The target was a dATP/dGTP diphosphohydrolase N-terminal domain-containing protein from an unclassified Candidatus Arthromitus. Its site consisted mostly of helices and loops, mixing acidic, basic and hydrophobic side chains.

Target sequence: MRTFASGAIRDDNDCKGRCDLLPLDIVINVKEDKPLNLIHNFKVSGEVEHLIDLLKLEMNEDIYNVLLDVSHRFGLGAIKYGDHNWQKGIPANVYIDSGTRHYLKYMRGDDDEDHRAAYIWNIMCCIWTCEHLPELNIYGILV

Starting minibinder, 68 residues: DEAADAPPPGETLEERRARQARKRQRRRERRAAAETREELLLAMAEGSDSDDGDGMTTAEVREYLRRQ

Structure prediction before any mutation:
């Protein structure tokens, strides 16, 4: 279990790798992938508009069912950590790591959990964090 | 249910998305059919079995319910 300086808590990330460190510019040159390109553009610019465009892409026709699926992650997190633990602040790269991992599992065809909902949850939390706690948008600081 | 099976060999992208969508729909149906808080929490965790730390796995829900 990790505790961030803000007091926010997450489980350990030991055996999962670091999807936030993938060189996505190389990946998208090998295989065209618009969601990975939007994630890359956010990582190099710090501009949350790229992640908003990603949500528009993923949540178009089925938006209300997607929101209900995502709400269950918020509900379970509230039981474990309290209603707004994630709003205490977690650096953007943590959300990018988990969001990219879930996107890759979703595209790979994994169905052991709702990877689409998990991916979208992480992107939503990343956007909220960057807008409300801009000091945690580590990708914007390096501009 | 057990961990997800490997994708069928030769599955197209459209077939993969259809399979994943059907499984999402079954999760929604199990949540809707839940009549007790225990059933609801277990159904919610079925779609959130990752260890990313912002949800609860099925094992964590069972432990939480054991302590109630």
């Amino acid at each position: 279990m990790r505790t961030f300086a803000s007091g926010a808590i997450r489980d350990d990330n030991d055996c999962k790798g670091r999807c936030d460190l993938l060189p996505l510019d190389i990946v998208i040159n090998v295989k065209e992938d618009k969601p990975l390109n939007l994630i890359h553009n956010f990582k190099v610019s710090g501009e949350v508009e790229h992640l908003i465009d990603l949500l528009k892409l993923e949540m178009n026709e089925d938006i209300y069912n997607v929101l209900l699926d995502v709400s269950h992650r918020f509900g379970l997190g509230a039981i474990k950590y309290g209603d707004h633990n994630w709003q205490k602040g977690i650096p953007a790269n943590v959300y990018i790591d988990s969001g990219t991992r879930h996107y890759l599992k979703y595209m790979r065809g994994d169905d052991d959990e709702d990877h689409r909902a998990a991916y979208i949850w992480n992107i939503m939390c990343c956007i909220w964090t960057c807008e409300h706690l801009p000091e945690l948008n580590i990708y914007g600081i390096l501009v | 249910d057990e961990a997800a099976d490997a994708p069928p060999p030769g599955e197209t992208l459209e077939e993969r998305r259809a399979r994943q969508a059907r499984k999402r729909q079954r999760r929604r149906e199990r949540r809707a059919a839940a009549e007790t808080r225990e059933e609801l929490l277990l159904a919610m965790a079925e779609g959130s079995d990752s260890d990313d730390g912002d949800g609860m796995t099925t094992a964590e829900v069972r432990e939480y319910l054991r302590r109630q």

Every structure and binding outcome here was computed rather than measured. Each variant was made by editing the incumbent, the best binder so far.

The first variant was V61A, in binder helix 3, where Val61 grazed target Leu76. With this edit, predicted binding went up, and the variant became the incumbent. Ala61 made no steady contact, but the backbone of binder Gly55 gained a hydrogen bond to target Lys80. The smaller side chain may have let the neighboring loop settle differently.

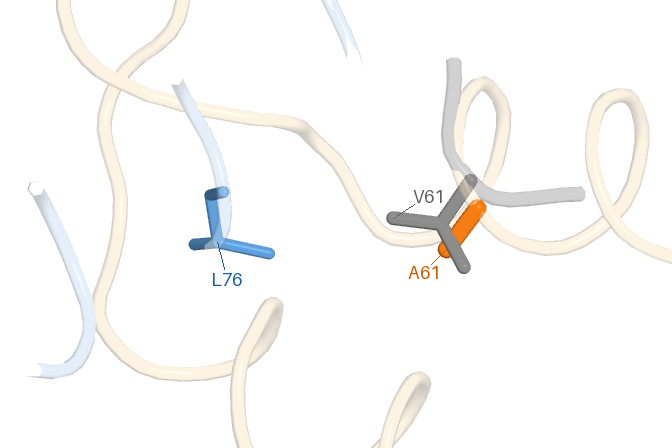
V61A near target Leu76, with the old side chain gray, the new one orange and the target blue. The close-ups each come from a single predicted structure, whose polar contacts are dashed; the text goes by what most predictions agree on, which may be fewer bonds.

Next came R28H+E46Q+G47S. Binder Arg28, in helix 1, formed salt bridges with target Asp62 and Asp69. In the binder's loop, Glu46 brushed target Asp112, and Gly47 shared a backbone hydrogen bond with target Asp114. Swapping in these edits left a much weaker predicted binder, and they were dropped. No reliable pose emerged. Losing the positive charge or glycine's flexibility could have been responsible.

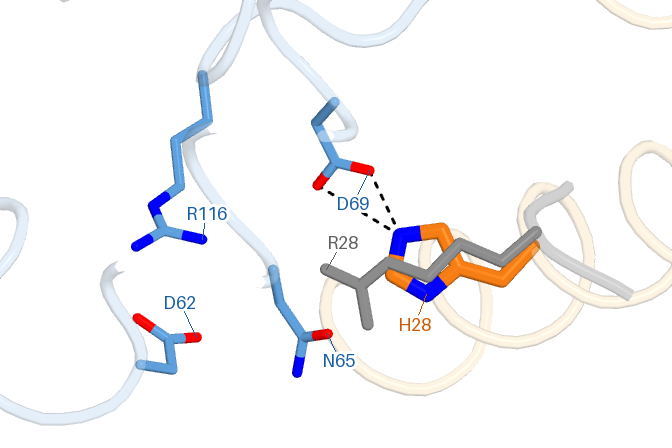
R28H with target Asp62, Asn65, Asp69 and Arg116.

S50F replaced a loop serine that lightly touched target Asp11 and Lys80. Compared with the incumbent, it produced looser predicted binding and was discarded. Its placement was uncertain, though a phenyl ring may be too bulky for these largely polar surroundings.

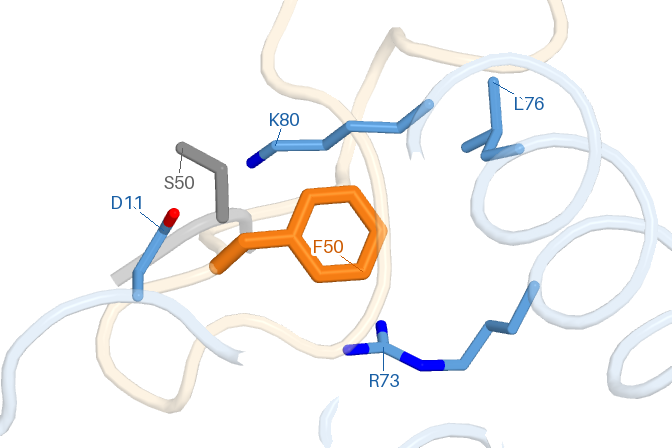
S50F with target Asp11, Arg73, Leu76 and Lys80.

K23N+R28S removed two positive charges from helix 1: Lys23, which held both the backbone and carboxylate of target Asp111, and Arg28, the partner of target Asp62 and Asp69. Predicted binding went down, and the incumbent stayed. The complex could not be modelled confidently, but neither replacement can form a salt bridge, a plausible cost.

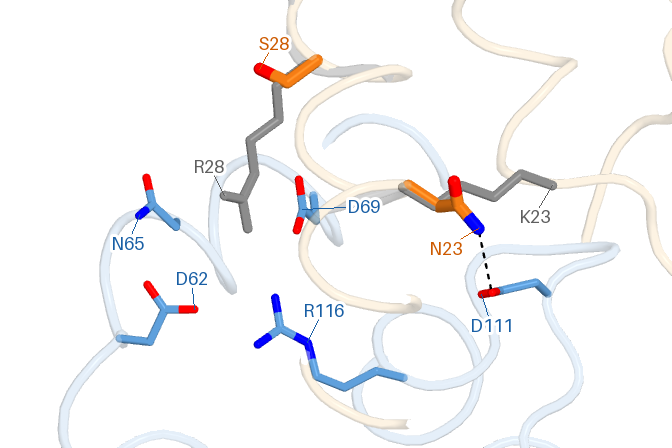
K23N+R28S with target Asp62, Asn65, Asp69, Asp111 and Arg116.

R28I+G55D changed the same salt-bridging arginine and the binder's loop residue Gly55, whose backbone bonded to target Lys80. The pair left a far weaker predicted binder and was rejected. No dependable pose was found. Isoleucine cannot pair with the target's acids, and aspartate may have strained the loop.

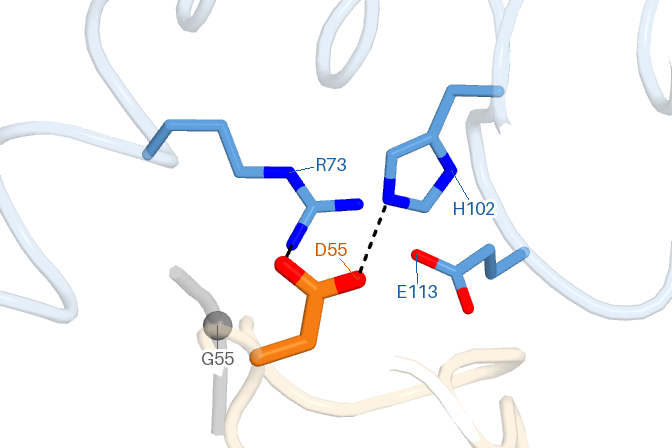
G55D with target Arg73, His102 and Glu113.

R27W+D54G followed. In helix 1, Arg27 bonded to the backbone of target Asp111 and lay against Glu113 and Asp114. The binder's loop residue Asp54 paired with target Arg73 and contacted Trp121 and Asn122. Against the incumbent, these edits produced tighter predicted binding and were kept. Trp27 rested on target Glu113 and Asp114, while Gly54 made a backbone hydrogen bond with target Gly77. The backbones of binder Asp52 and Gly53 gained bonds to target Asn122 and Arg73, respectively. A broad ring, a more pliable loop or both may have outweighed the lost salt bridge.

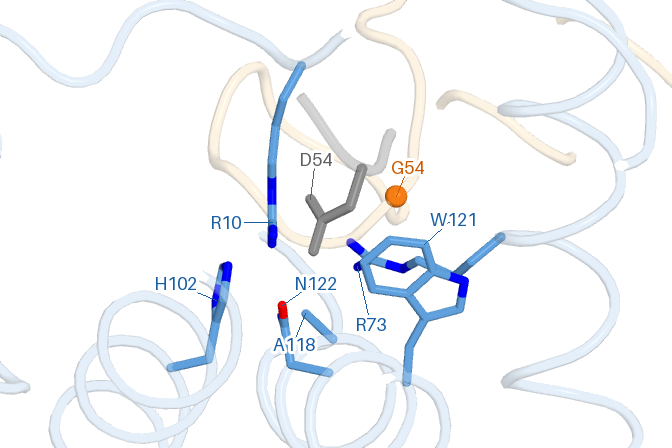
D54G with target Arg10, Arg73, His102, Ala118, Trp121 and Asn122.

L41I+D49S altered Leu41 in helix 2, which skimmed target Leu76 and Ile79, and the binder's loop residue Asp49, which sat near target Asp112 and Glu113. Predicted binding rose, and both edits were carried forward. Ile41 packed against target Ile79, and Ser49 hydrogen-bonded to target Glu113. Either snugger packing or relief of repulsion between acids could explain the gain.

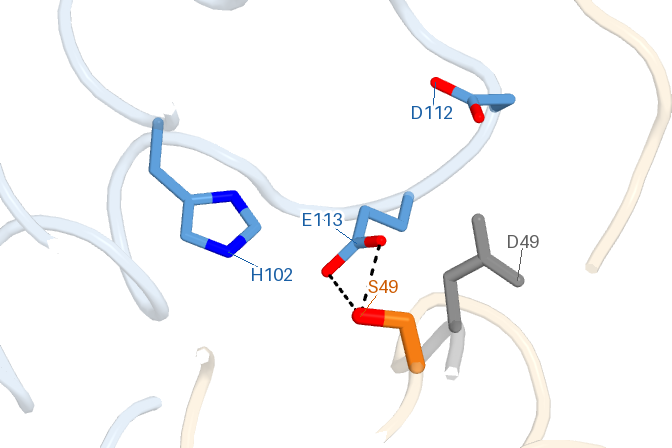
D49S with target His102, Asp112 and Glu113.

Q20H replaced a helix 1 glutamine that bonded to the backbones of target Tyr106 and Asp110. Swapping in histidine left a weaker predicted binder, so glutamine stayed. His20 bonded to the backbone of target Gly109 instead, and binder Arg16, Arg17 and Arg28 lost contacts. Glutamine's flexible amide probably suited this stretch of backbone better than a rigid ring.

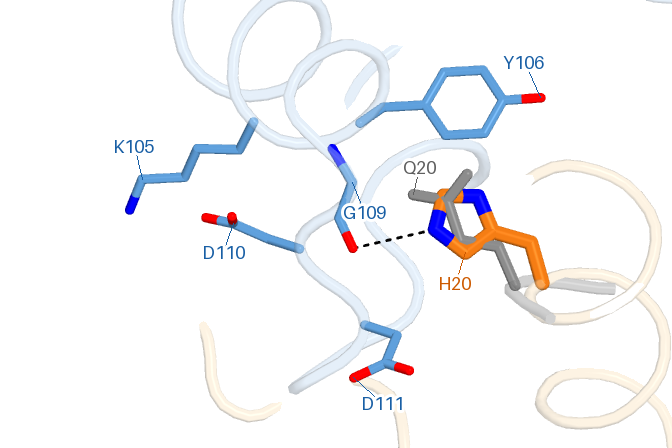
Q20H with target Tyr106, Gly109 and Asp110.

R19H+D51N+T58V spanned three parts of the binder. Arg19 in helix 1 paired with target Asp111 and bonded to the backbone of Gly109. Asp51 in the loop contacted target Tyr81 and the like-charged Asp11, while Thr58 in helix 3 had no steady partner. The combination produced tighter predicted binding and became the incumbent. His19 hydrogen-bonded to target Asp111, Asn51 did so to target Asp11, and Val58 remained unengaged. Binder Leu13 now touched target Arg108, and binder Arg16 shifted its hydrogen bond to that residue's backbone. Removing repulsion may have helped, though no edit was tested alone.

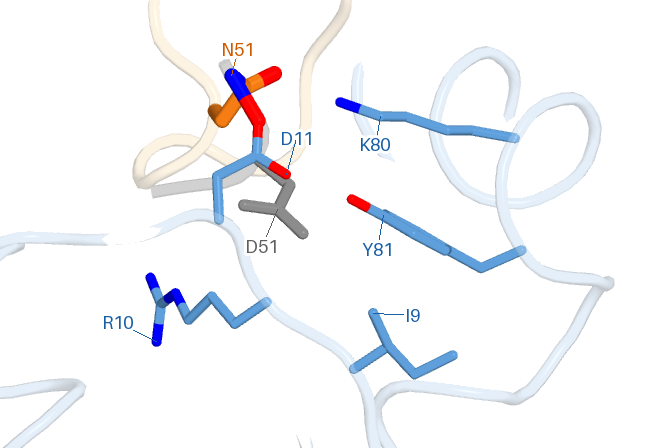
D51N with target Arg10, Asp11, Lys80 and Tyr81.

A45V+E60K changed Ala45 in helix 2, at the edge of target Leu76, and Glu60 in helix 3, which paired with target Lys80 but lay near Asp11. With these edits, predicted binding fell sharply, and the incumbent stood. The pose was unreliable. Lysine may have repelled target Lys80, or the branched valine may have disturbed its helix.

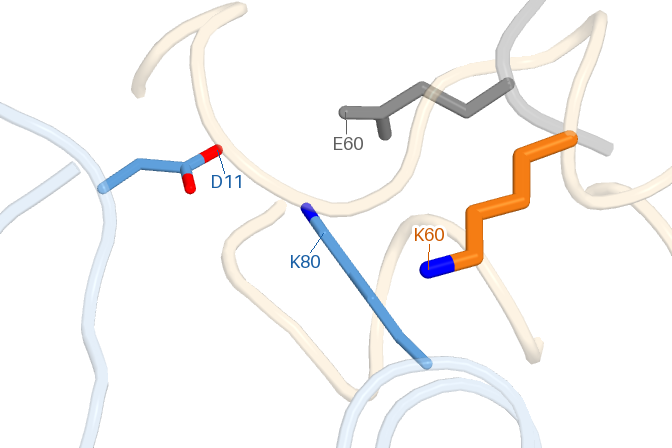
E60K, laid onto the earlier design's pose, with target Asp11 and Lys80.

R16W+S49T replaced Arg16 in helix 1, bonded to the backbone of target Arg108, and the loop serine bonded to target Glu113. Swapping them in left a much weaker predicted binder, and neither was kept. Trp16 lay against target Tyr106 and Met107, and Thr49 still bonded to target Glu113, but binder Leu13, Arg17 and His19 lost contacts. This suggests a disturbed helix 1, although threonine's share is unknown.

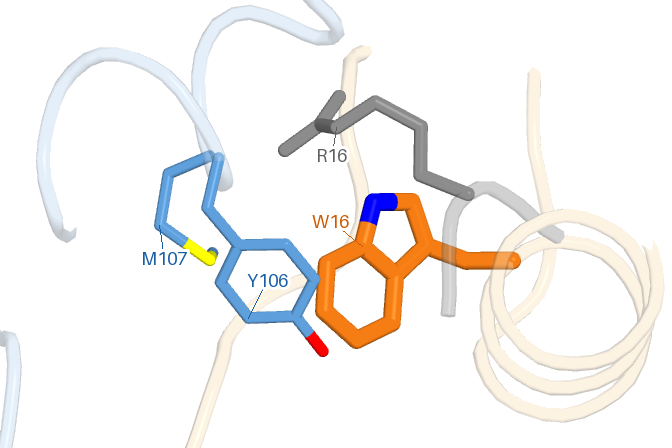
R16W with target Tyr106 and Met107, the old binder laid onto the new pose.

R16Y changed only the arginine that reached the backbone of target Arg108. Compared with the incumbent, it produced far looser predicted binding and was dropped. Tyr16 rested on target Gly109 without that hydrogen bond, and binder Leu13 again lost its contact. Both aromatic replacements seemed poor substitutes for a long, flexible hydrogen-bond donor.

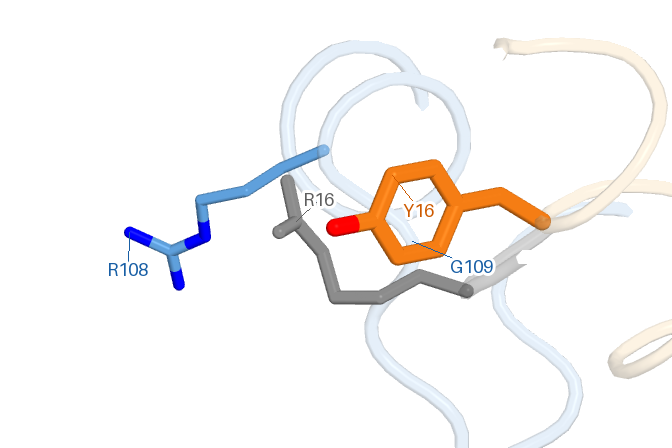
R16Y with target Arg108 and Gly109.

R28M+Y64L altered Arg28, by then touching target Asn65 and paired with Asp69, and Tyr64 in helix 3, which lay on target Ile79. Predicted binding dropped steeply, leaving the incumbent in place. Leu64 kept its packing, but Met28 scarcely reached target Asp69. Binder Arg31 lost its salt bridge to that acid, while binder Arg24 gained one. Every variant replacing Arg28 fared worse, suggesting that its charge mattered, though each carried other edits.

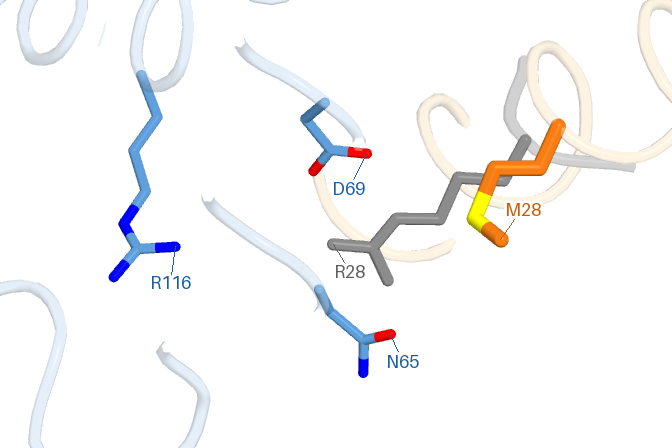
R28M with target Asn65, Asp69 and Arg116.

R31E reversed the charge of a helix 1 arginine that paired with target Asp69 and hydrogen-bonded to His72. The swap left a far weaker predicted binder and was rejected. Glu31 retained only packing against target His72, and binder Ser50 lost its hydrogen bonds. Replacing attraction to target Asp69 with repulsion was the likely cause.

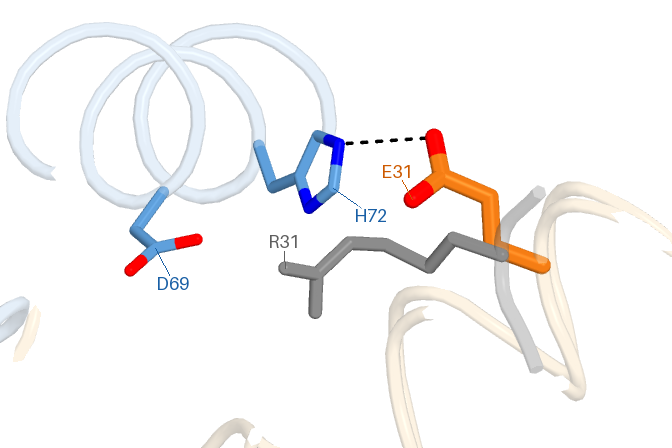
R31E with target Asp69 and His72.

R24K+N51G changed Arg24 in helix 1, which lay against target Asp114 and the like-charged Arg116, and the loop asparagine bonded to target Asp11. Relative to the incumbent, it produced much looser predicted binding and was set aside. No trustworthy pose resulted. Lysine lacks arginine's flat guanidinium group and glycine lacks a side-chain amide, so either loss could have mattered.

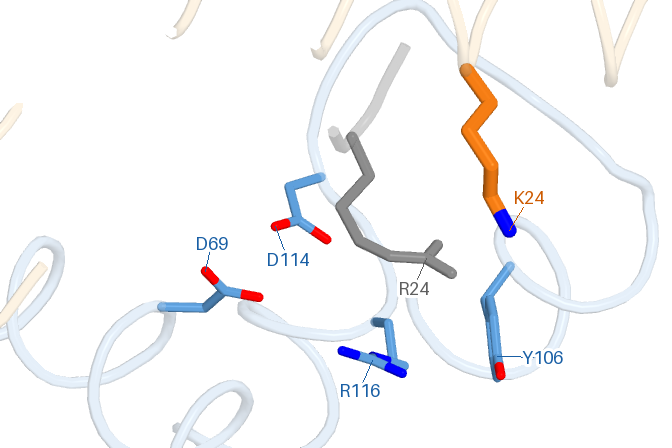
R24K, laid onto the earlier design's pose, with target Asp69, Tyr106, Asp114 and Arg116.

R24Y replaced just the arginine resting on target Asp114 and Arg116. With this edit, predicted binding went down markedly, and arginine stayed. Tyr24 kept both neighbors, hydrogen-bonded to target Asp114 and reached Asp69, so its own contacts do not explain the decline. The cost may have arisen elsewhere, as binder His19 lost target Asp111 and binder Leu13 left target Arg108.

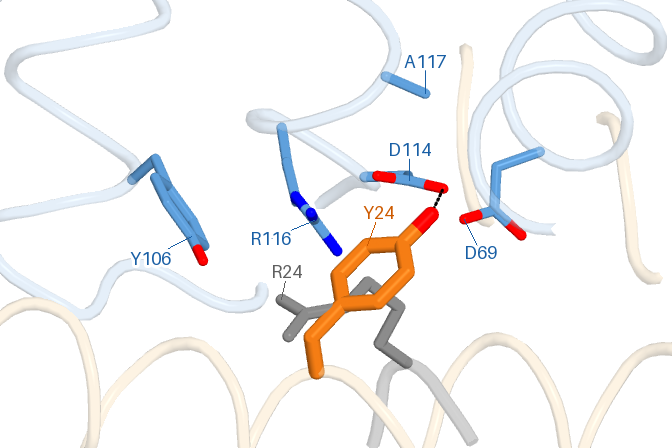
R24Y with target Asp69, Tyr106, Asp114 and Arg116.

The best design overall carried R19H+R27W+L41I+D49S+D51N+D54G+T58V+V61A. It was predicted to bind far better than the start, with a confidently modelled interface.

Final sequence: DEAADAPPPGETLEERRAHQARKRQRWRERRAAAETREELILAMAEGSSSNDGGGMTVAEAREYLRRQ

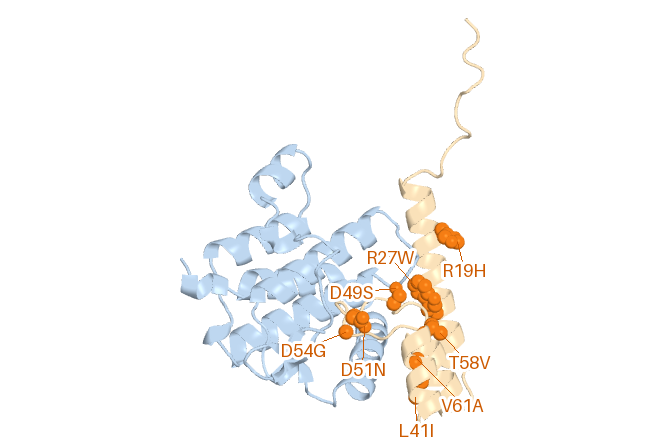
The final complex, with the target pale blue, the binder pale orange and side chains that differ from the start as orange spheres.

For this target, the predictions favored a binder helix 1 rich in positive charges and hydrogen-bond donors. Arg16 and Gln20 bonded to target backbone, Lys23 paired with target Asp111, Arg24 lay on target Asp114 and Arg116, and binder Arg28 and Arg31 faced target Asp69. Histidine at 19 and tryptophan at 27 were accommodated within combined edits.

In the binder's loop, they favored small or neutral polar residues at 49, 50, 51 and 54, around an unedited Asp52 that paired with target Lys16 and Arg101. Binder Ile41, Met44, Met56 and Tyr64 covered the hydrophobic patch at target Leu76 and Ile79, with an acid at binder position 60 for target Lys80 and a small residue at 61. The predictions argued against rings at binder positions 16, 20, 24 and 50 and an acid at 31, and, less certainly, against neutralizing 28, reversing the charge at 60 or leaving loop acids beside the target's own.